The target is a bacterial acyl-CoA dehydrogenase family protein.

Target sequence: MTVLDHFRPTVAAAALGLARRALDESLTRTRTRTVQGAPLADLQMVQGHLADMALDIDAAALLTYRAAWAKDQGAPRITREAAMAKLHATEAAQRVIDQAVQLHGGDGVRRGSVVESLYRDIRALRIYEGASDVQRVVIARSL

Starting nanobody binder, numbered sequentially along the chain: QVQLQESGGGLVQPGGSLRLSCAASGTDVSRNAMGWYRQAPGKERELVASILTIGLTNYAESVEGRFTISRDNVKNTLYLQMNSLKPEDTAMYYCRDFWSNSWGQGTQVTVSS

The two are predicted to dock like this:
Amino acid sequence: MTVLDHFRPTVAAAALGLARRALDESLTRTRTRTVQGAPLADLQMVQGHLADMALDIDAAALLTYRAAWAKDQGAPRITREAAMAKLHATEAAQRVIDQAVQLHGGDGVRRGSVVESLYRDIRALRIYEGASDVQRVVIARSL
Amino acid sequence: QVQLQESGGGLVQPGGSLRLSCAASGTDVSRNAMGWYRQAPGKERELVASILTIGLTNYAESVEGRFTISRDNVKNTLYLQMNSLKPEDTAMYYCRDFWSNSWGQGTQVTVSS
Repeated sequence: MTVLDHFRPTVAAAALGLARRALDESLTRTRTRTVQGAPLADLQMVQGHLADMALDIDAAALLTYRAAWAKDQGAPRITREAAMAKLHATEAAQRVIDQAVQLHGGDGVRRGSVVESLYRDIRALRIYEGASDVQRVVIARSL
Repeated sequence: QVQLQESGGGLVQPGGSLRLSCAASGTDVSRNAMGWYRQAPGKERELVASILTIGLTNYAESVEGRFTISRDNVKNTLYLQMNSLKPEDTAMYYCRDFWSNSWGQGTQVTVSS
């Protein structure tokens, strides 16, 4: 069995999935909506928002994979890595989804839209992993 | 007003199966993240399984591969299929709607030889 066969879904991985979906929806939205004859995605301010979303996702993915890799390699303790992955992935996903809601305008708060569903889902993930301040204390105690 | 009512608990032998149901009203189980928690005597309530609106599921390590969370949107009901039950699964099981932060009153599962 490879190390990857022991990799299991975590709350951090779920948060990444939500954030990736939010970015995908935002890319579609900003490439198809126009302002003064050009896609929203051509505006530098929108490009900056999309870049920040992608950056948050990549950073969260790296921390999540680091924690999973350390566990699969049999590290005796991964408390710091797990807490960092959970804290960062859920907070990054919240930021990415908030930005996706903004990029969708009124459609982003419509009941039944994908982005509205992602917003509801990230709130749930932040609840059942404990408060962010608890994860911060865990990290601090591991330094 | 959100109301959640669990059912389907009972006494079962180790290795047995149960299916828990959570009938919901005042909320739509398909539009909110939902979860099952359990609380054994003297222990804190712990998340057992959850399902997101987009269909992603998550399980506690202790139940993964044995328990399955699902929902029926027509009946507005959340389910927990529990297979290969162990004495350690003995607990009061609660349904939760994460959006409204609503809980049911619980259903007892007892796994005993």

Every structure and every effect on binding described here is a computed prediction, with no laboratory measurement behind it.

The first variant carries the binder mutations T53V, I54M and F98V, and is predicted to be roughly affinity-neutral. Valine at 53 gives up threonine's side-chain hydrogen bonds to target S117 and D121, but the backbone at 53 and 54 still bonds to D121. M54 loses contact with target L18, while V98 adds target I127. Gains and losses may offset each other, and the starting design remains the current lead.

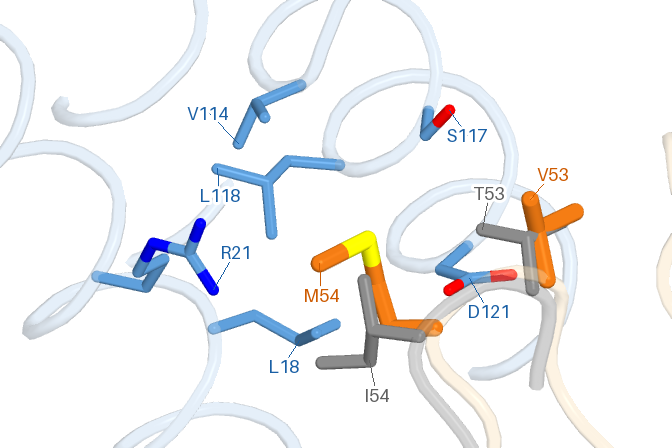
Binder mutations I54M and T53V beside target L18, S117, L118 and D121, with old side chains gray, new ones orange and target residues blue. In every panel, a dashed line is a polar contact in that particular model; the text follows the consensus of the predictions, so the two can differ.

The N32Y, L52I, F98Y variant's predicted affinity for the target falls sharply. In the current lead, N32 hydrogen-bonds to target R120, L52 rests against target L18, D121 and L125, and F98 covers target A124 and Y128. The variant cannot be placed reliably on the target, so contacts do not reveal which change is responsible.

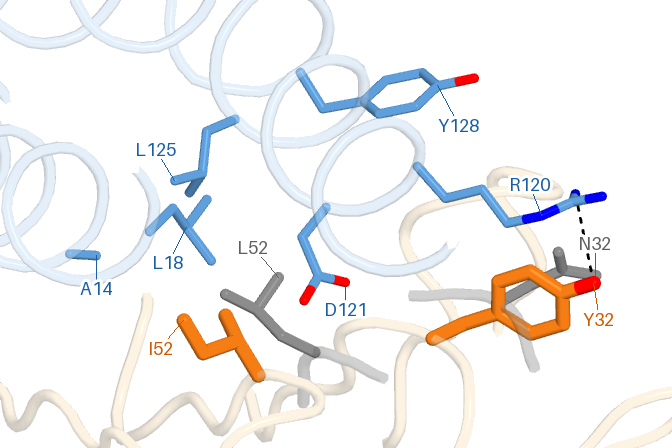
Binder mutations L52I and N32Y with target L18, R120, D121 and L125.

Engineered into the current lead, L56P and F98L are predicted to loosen binding. Proline gives up a faint contact with target A14 and may constrain the CDR2 backbone. L98 meets target A124 and Y128 as phenylalanine does, but its neighbor W99 loses target Y119. Either mutation could be at fault, and neither is kept.

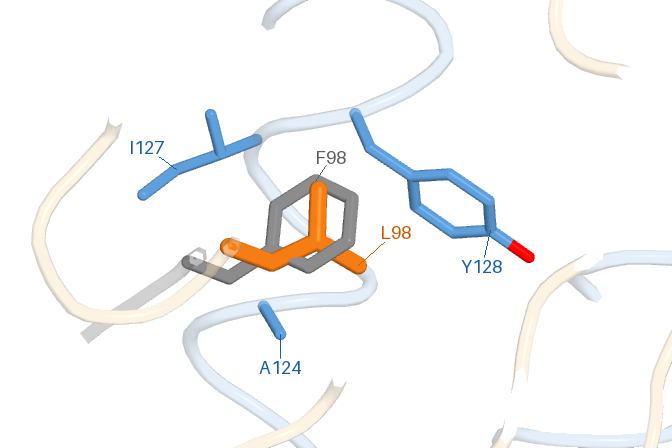
Binder mutation F98L next to target A124, I127 and Y128.

With S50F and T53N on the binder, modelled affinity decreases relative to the current lead. F50 lies against target L125 and Y128 but cannot replace serine's hydrogen bond to Y128. N53 bonds to target S117 yet loses the side-chain bond to D121, and binder W99 again parts from target Y119. The added packing apparently fails to cover these losses.

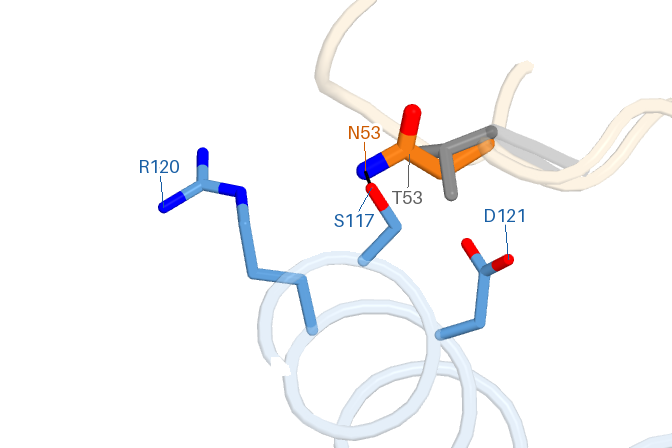
Binder mutation T53N near target S117, R120 and D121.

The pair L52I and F98Y is classed by prediction as strongly affinity-reducing. Again no dependable binding pose emerges, so N32Y is not needed for the earlier collapse. Isoleucine branches closer to the backbone than leucine and may fit poorly against target D121 and L125, although its effect cannot be separated from tyrosine's.

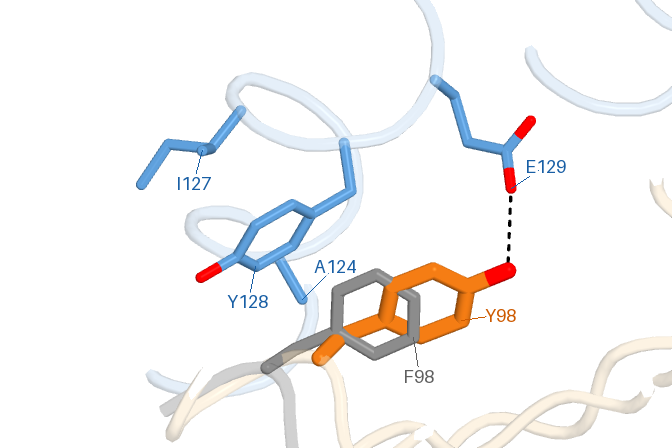
Binder mutation F98Y with target A124, I127, Y128 and E129.

The N58L variant's computed affinity increases. Asparagine only grazes target T10 and Y128, whereas leucine settles among target F7, T10, V11, A14 and Y128. This largely nonpolar patch probably suits a hydrocarbon better than an amide, which is costly to strip of water. The gain belongs to this mutation alone, and the variant becomes the current lead.

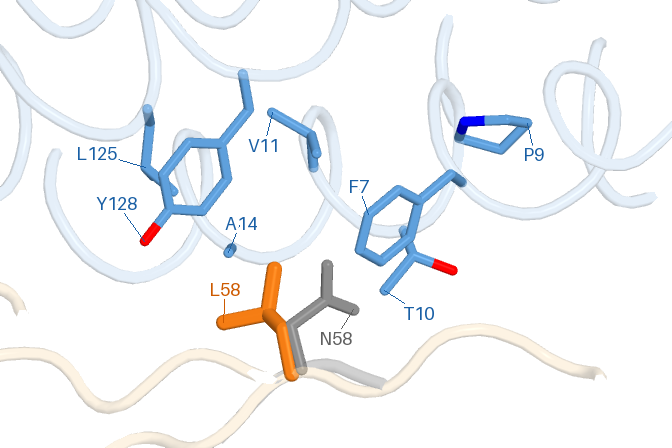
Binder mutation N58L among target F7, T10, V11, A14 and Y128.

Introduced into the current lead, R96S and F98Y are expected to weaken binding. S96 gives up arginine's marginal contact with target I127. Y98 meets target R123, A124 and I127 but leaves Y128, perhaps because its hydroxyl needs a different setting. The variant is dropped, but it does keep a pose, which casts suspicion on L52I in the earlier collapses.

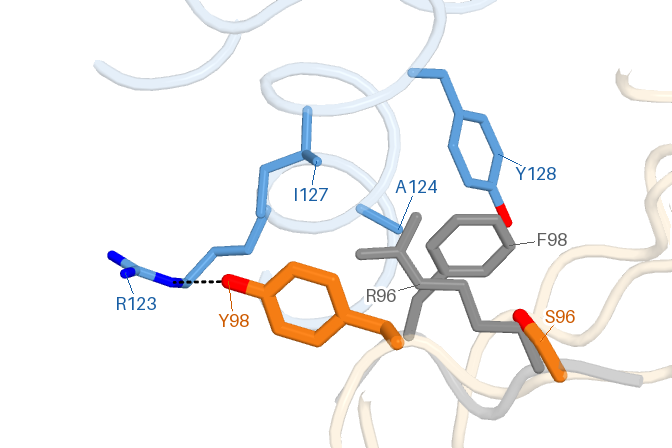
Binder mutations F98Y and R96S beside target R123, A124, I127 and Y128.

With I54V, L58N and N101G on the binder, predicted affinity drops below that of the current lead. L58N undoes the earlier gain, withdrawing from the nonpolar patch. The shorter V54 keeps its backbone bond to target D121 but no longer reaches L18 or L118, a likely further cost. Binder position 101 makes no lasting target contact in either form.

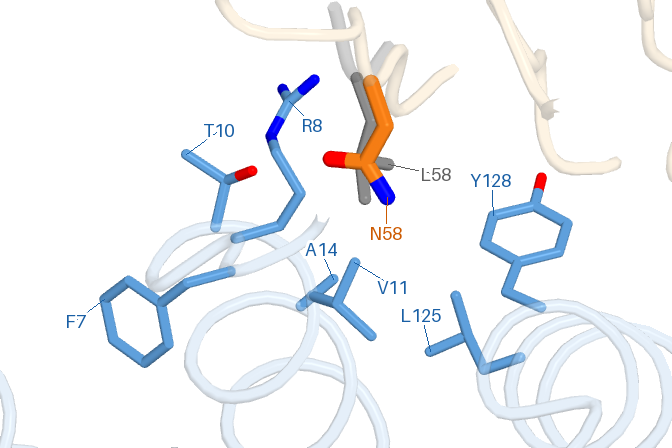
Binder mutation L58N with target F7, T10, V11, A14 and Y128.

The combination N32H, L56F and F98W is computed to be affinity-reducing and is set aside. H32 preserves the hydrogen bond to target R120, F56 extends from target A14 to G17 and L18, and W98 adds target I127. However, binder S50 loses its hydrogen bond to target Y128, and binder W99 loses target R123. The bulky tryptophan at 98 may be displacing nearby interactions.

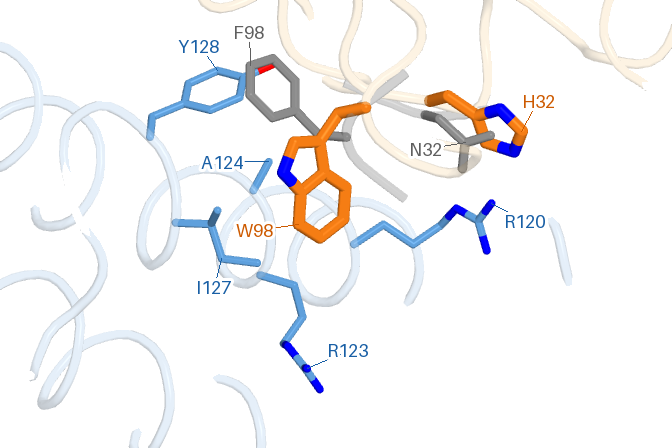
Binder mutations F98W and N32H near target R120, R123, A124, I127 and Y128.

The N32Q, L56Y, F98V variant's predicted affinity rises. Y56 spreads across target A14, G17 and L18, where glycine's lack of a side chain plausibly leaves room for a ring. The compact V98 keeps target A124 and Y128 and adds I127. Meanwhile Q32 loses the hydrogen bond to target R120, and binder L58 slips off target T10. Better packing may outweigh these losses, though no single mutation can be credited. All three pass into the current lead.

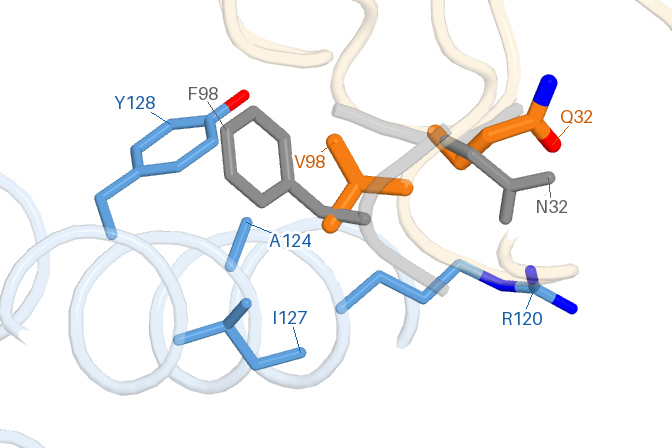
Binder mutations F98V and N32Q with target R120, A124, I127 and Y128.

Built into the current lead, R31I, L52P and L58I are predicted to loosen binding severely. They replace an arginine close to the like-charged target R111, a leucine against target D121 and L125, and a leucine against target Y128. No trustworthy pose results. One possible cause is that proline distorts the CDR2 backbone just before it bonds to D121.

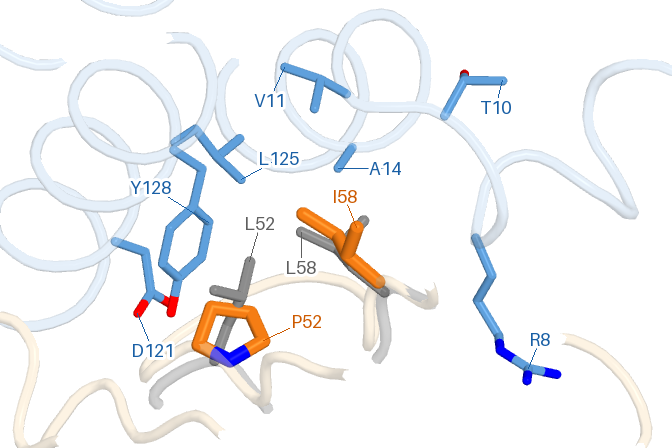
Binder mutations L58I and L52P, laid onto the earlier design's pose, near target T10, V11, D121, L125 and Y128.

With L52H and T53N on the binder, expected affinity falls far below that of the current lead, and the variant finds no clear position on the target. Histidine puts a polar ring where leucine meets target L125. T53N has appeared before without destroying the pose, so the change at 52 is the likelier cause.

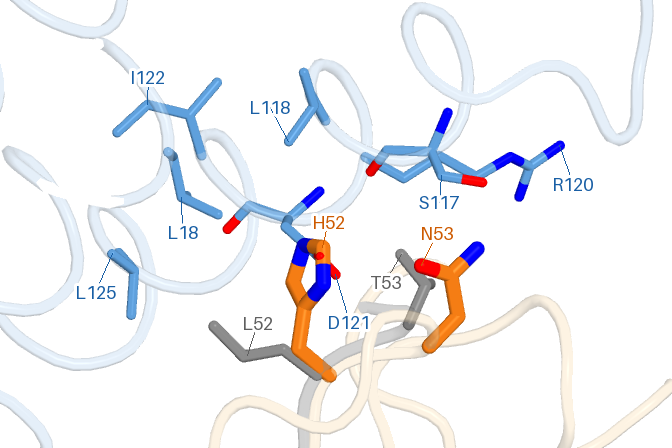
Binder mutations L52H and T53N, superimposed on the earlier design's pose, with target S117, D121 and L125.

The set R31D, T53G and I54D is predicted to be strongly affinity-reducing, and the complex is too uncertain for its contacts to be read. In the current lead's arrangement, D54 would bring a charge against the nonpolar target L18 and L118, close to the acidic D121. Glycine at 53 may also make the loop too flexible.

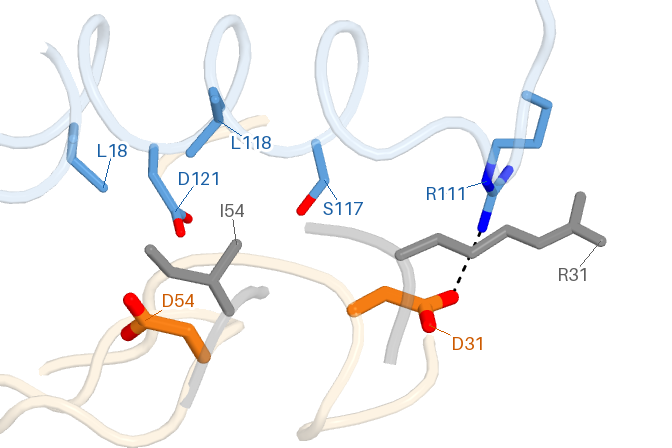
Binder mutations I54D and R31D with target L18, R111, L118 and D121.

The A33S variant's modelled affinity decreases. Alanine only brushes target D121, A124 and Y128, while serine hydrogen-bonds to D121. Binder Q32 also gains a bond to target R120, and binder R31 moves clear of target R111. These seemingly favorable changes do not explain the result, though burying a hydroxyl can cost more than its bond repays. Alanine stays.

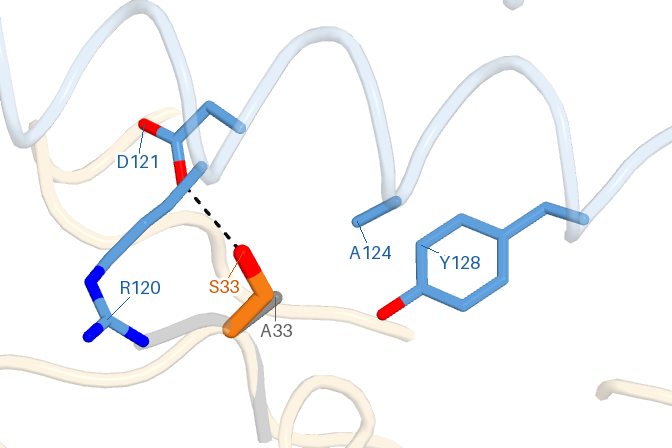
Binder mutation A33S beside target R120, D121, A124 and Y128.

Placed in the current lead, Q32Y, G35L and T57D greatly weaken predicted binding. Y32 and L35 make fuller contact with target R120 and Y128 respectively, but D57 loses threonine's hydrogen bond to target R8. Binder V98 also leaves Y128, and binder T53 loses its bond to the backbone of target S117. The added bulk may push the interface out of register, and the variant is discarded.

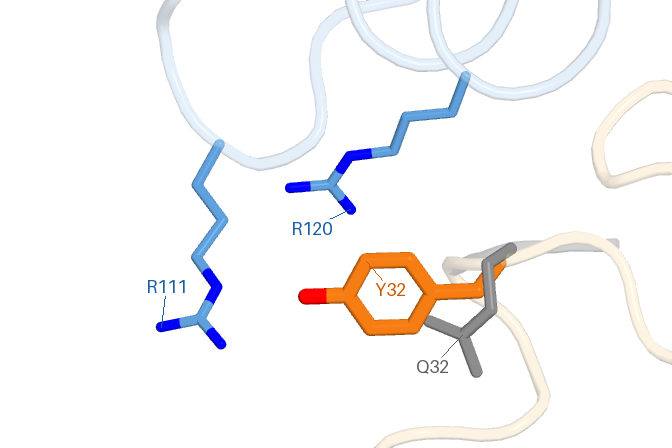
Binder mutation Q32Y near target R111 and R120.

With R31E and T53A on the binder, predicted affinity increases relative to the current lead. E31 lies against target R111, replacing a like charge with an opposite one, which plausibly relieves repulsion. A53 sheds threonine's side-chain hydrogen bonds but touches target S117 and keeps the backbone bond to D121, while binder I54 gains contact with S117. Both mutations are kept, with their separate shares unknown.

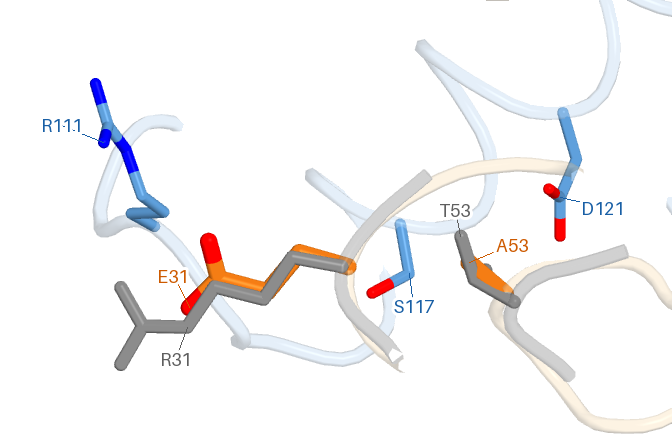
Binder mutations T53A and R31E with target R111, S117 and D121.

This variant is the best overall. It carries R31E, N32Q, T53A, L56Y, N58L and F98V, and is predicted to bind far better than the starting nanobody, through a confidently modelled interface.

Final sequence: QVQLQESGGGLVQPGGSLRLSCAASGTDVSEQAMGWYRQAPGKERELVASILAIGYTLYAESVEGRFTISRDNVKNTLYLQMNSLKPEDTAMYYCRDVWSNSWGQGTQVTVSS

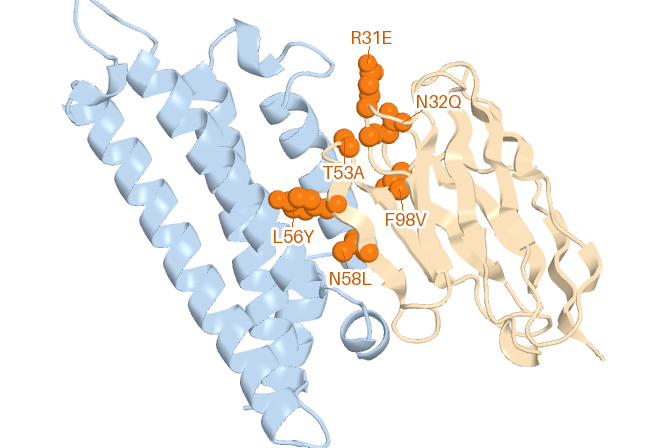
The whole final complex, with the target pale blue, the binder pale orange and side chains that differ from the start as orange spheres.

The predictions favor a binder whose CDR2 backbone, at 53 and 54, hydrogen-bonds to target D121, with nonpolar side chains on either side: L52 against target L125, and I54 against target L18 and L118. Position 53 can be small and needs no hydroxyl. Leucine is preferred to asparagine at binder 58, the only gain traced to a single mutation, although its partners shift and it ends against target P9. The best combination also has tyrosine at 56 over target G17 and L18, a compact valine at 98 against target A124, I127 and Y128, and glutamate at 31 beside target R111.

Unchanged binder residues complete the modelled interface. S50 hydrogen-bonds to target Y128, L47 touches target F7 and Y128, and W99 covers target Y119, R120 and R123. Binder Y59 to E61 run along target H6 to R8, with E61 forming salt bridges to target R8 and K71.

On the evidence of combined mutations, the predictions discourage replacing binder L52, putting an acid at 54 or 57, adding bulk at 35 or 50, and using tyrosine or tryptophan at 98. Serine at 33 is disfavored on its own. Overall they favor well-fitted nonpolar packing around preserved backbone hydrogen bonds, more than extra bulk or extra polar contacts.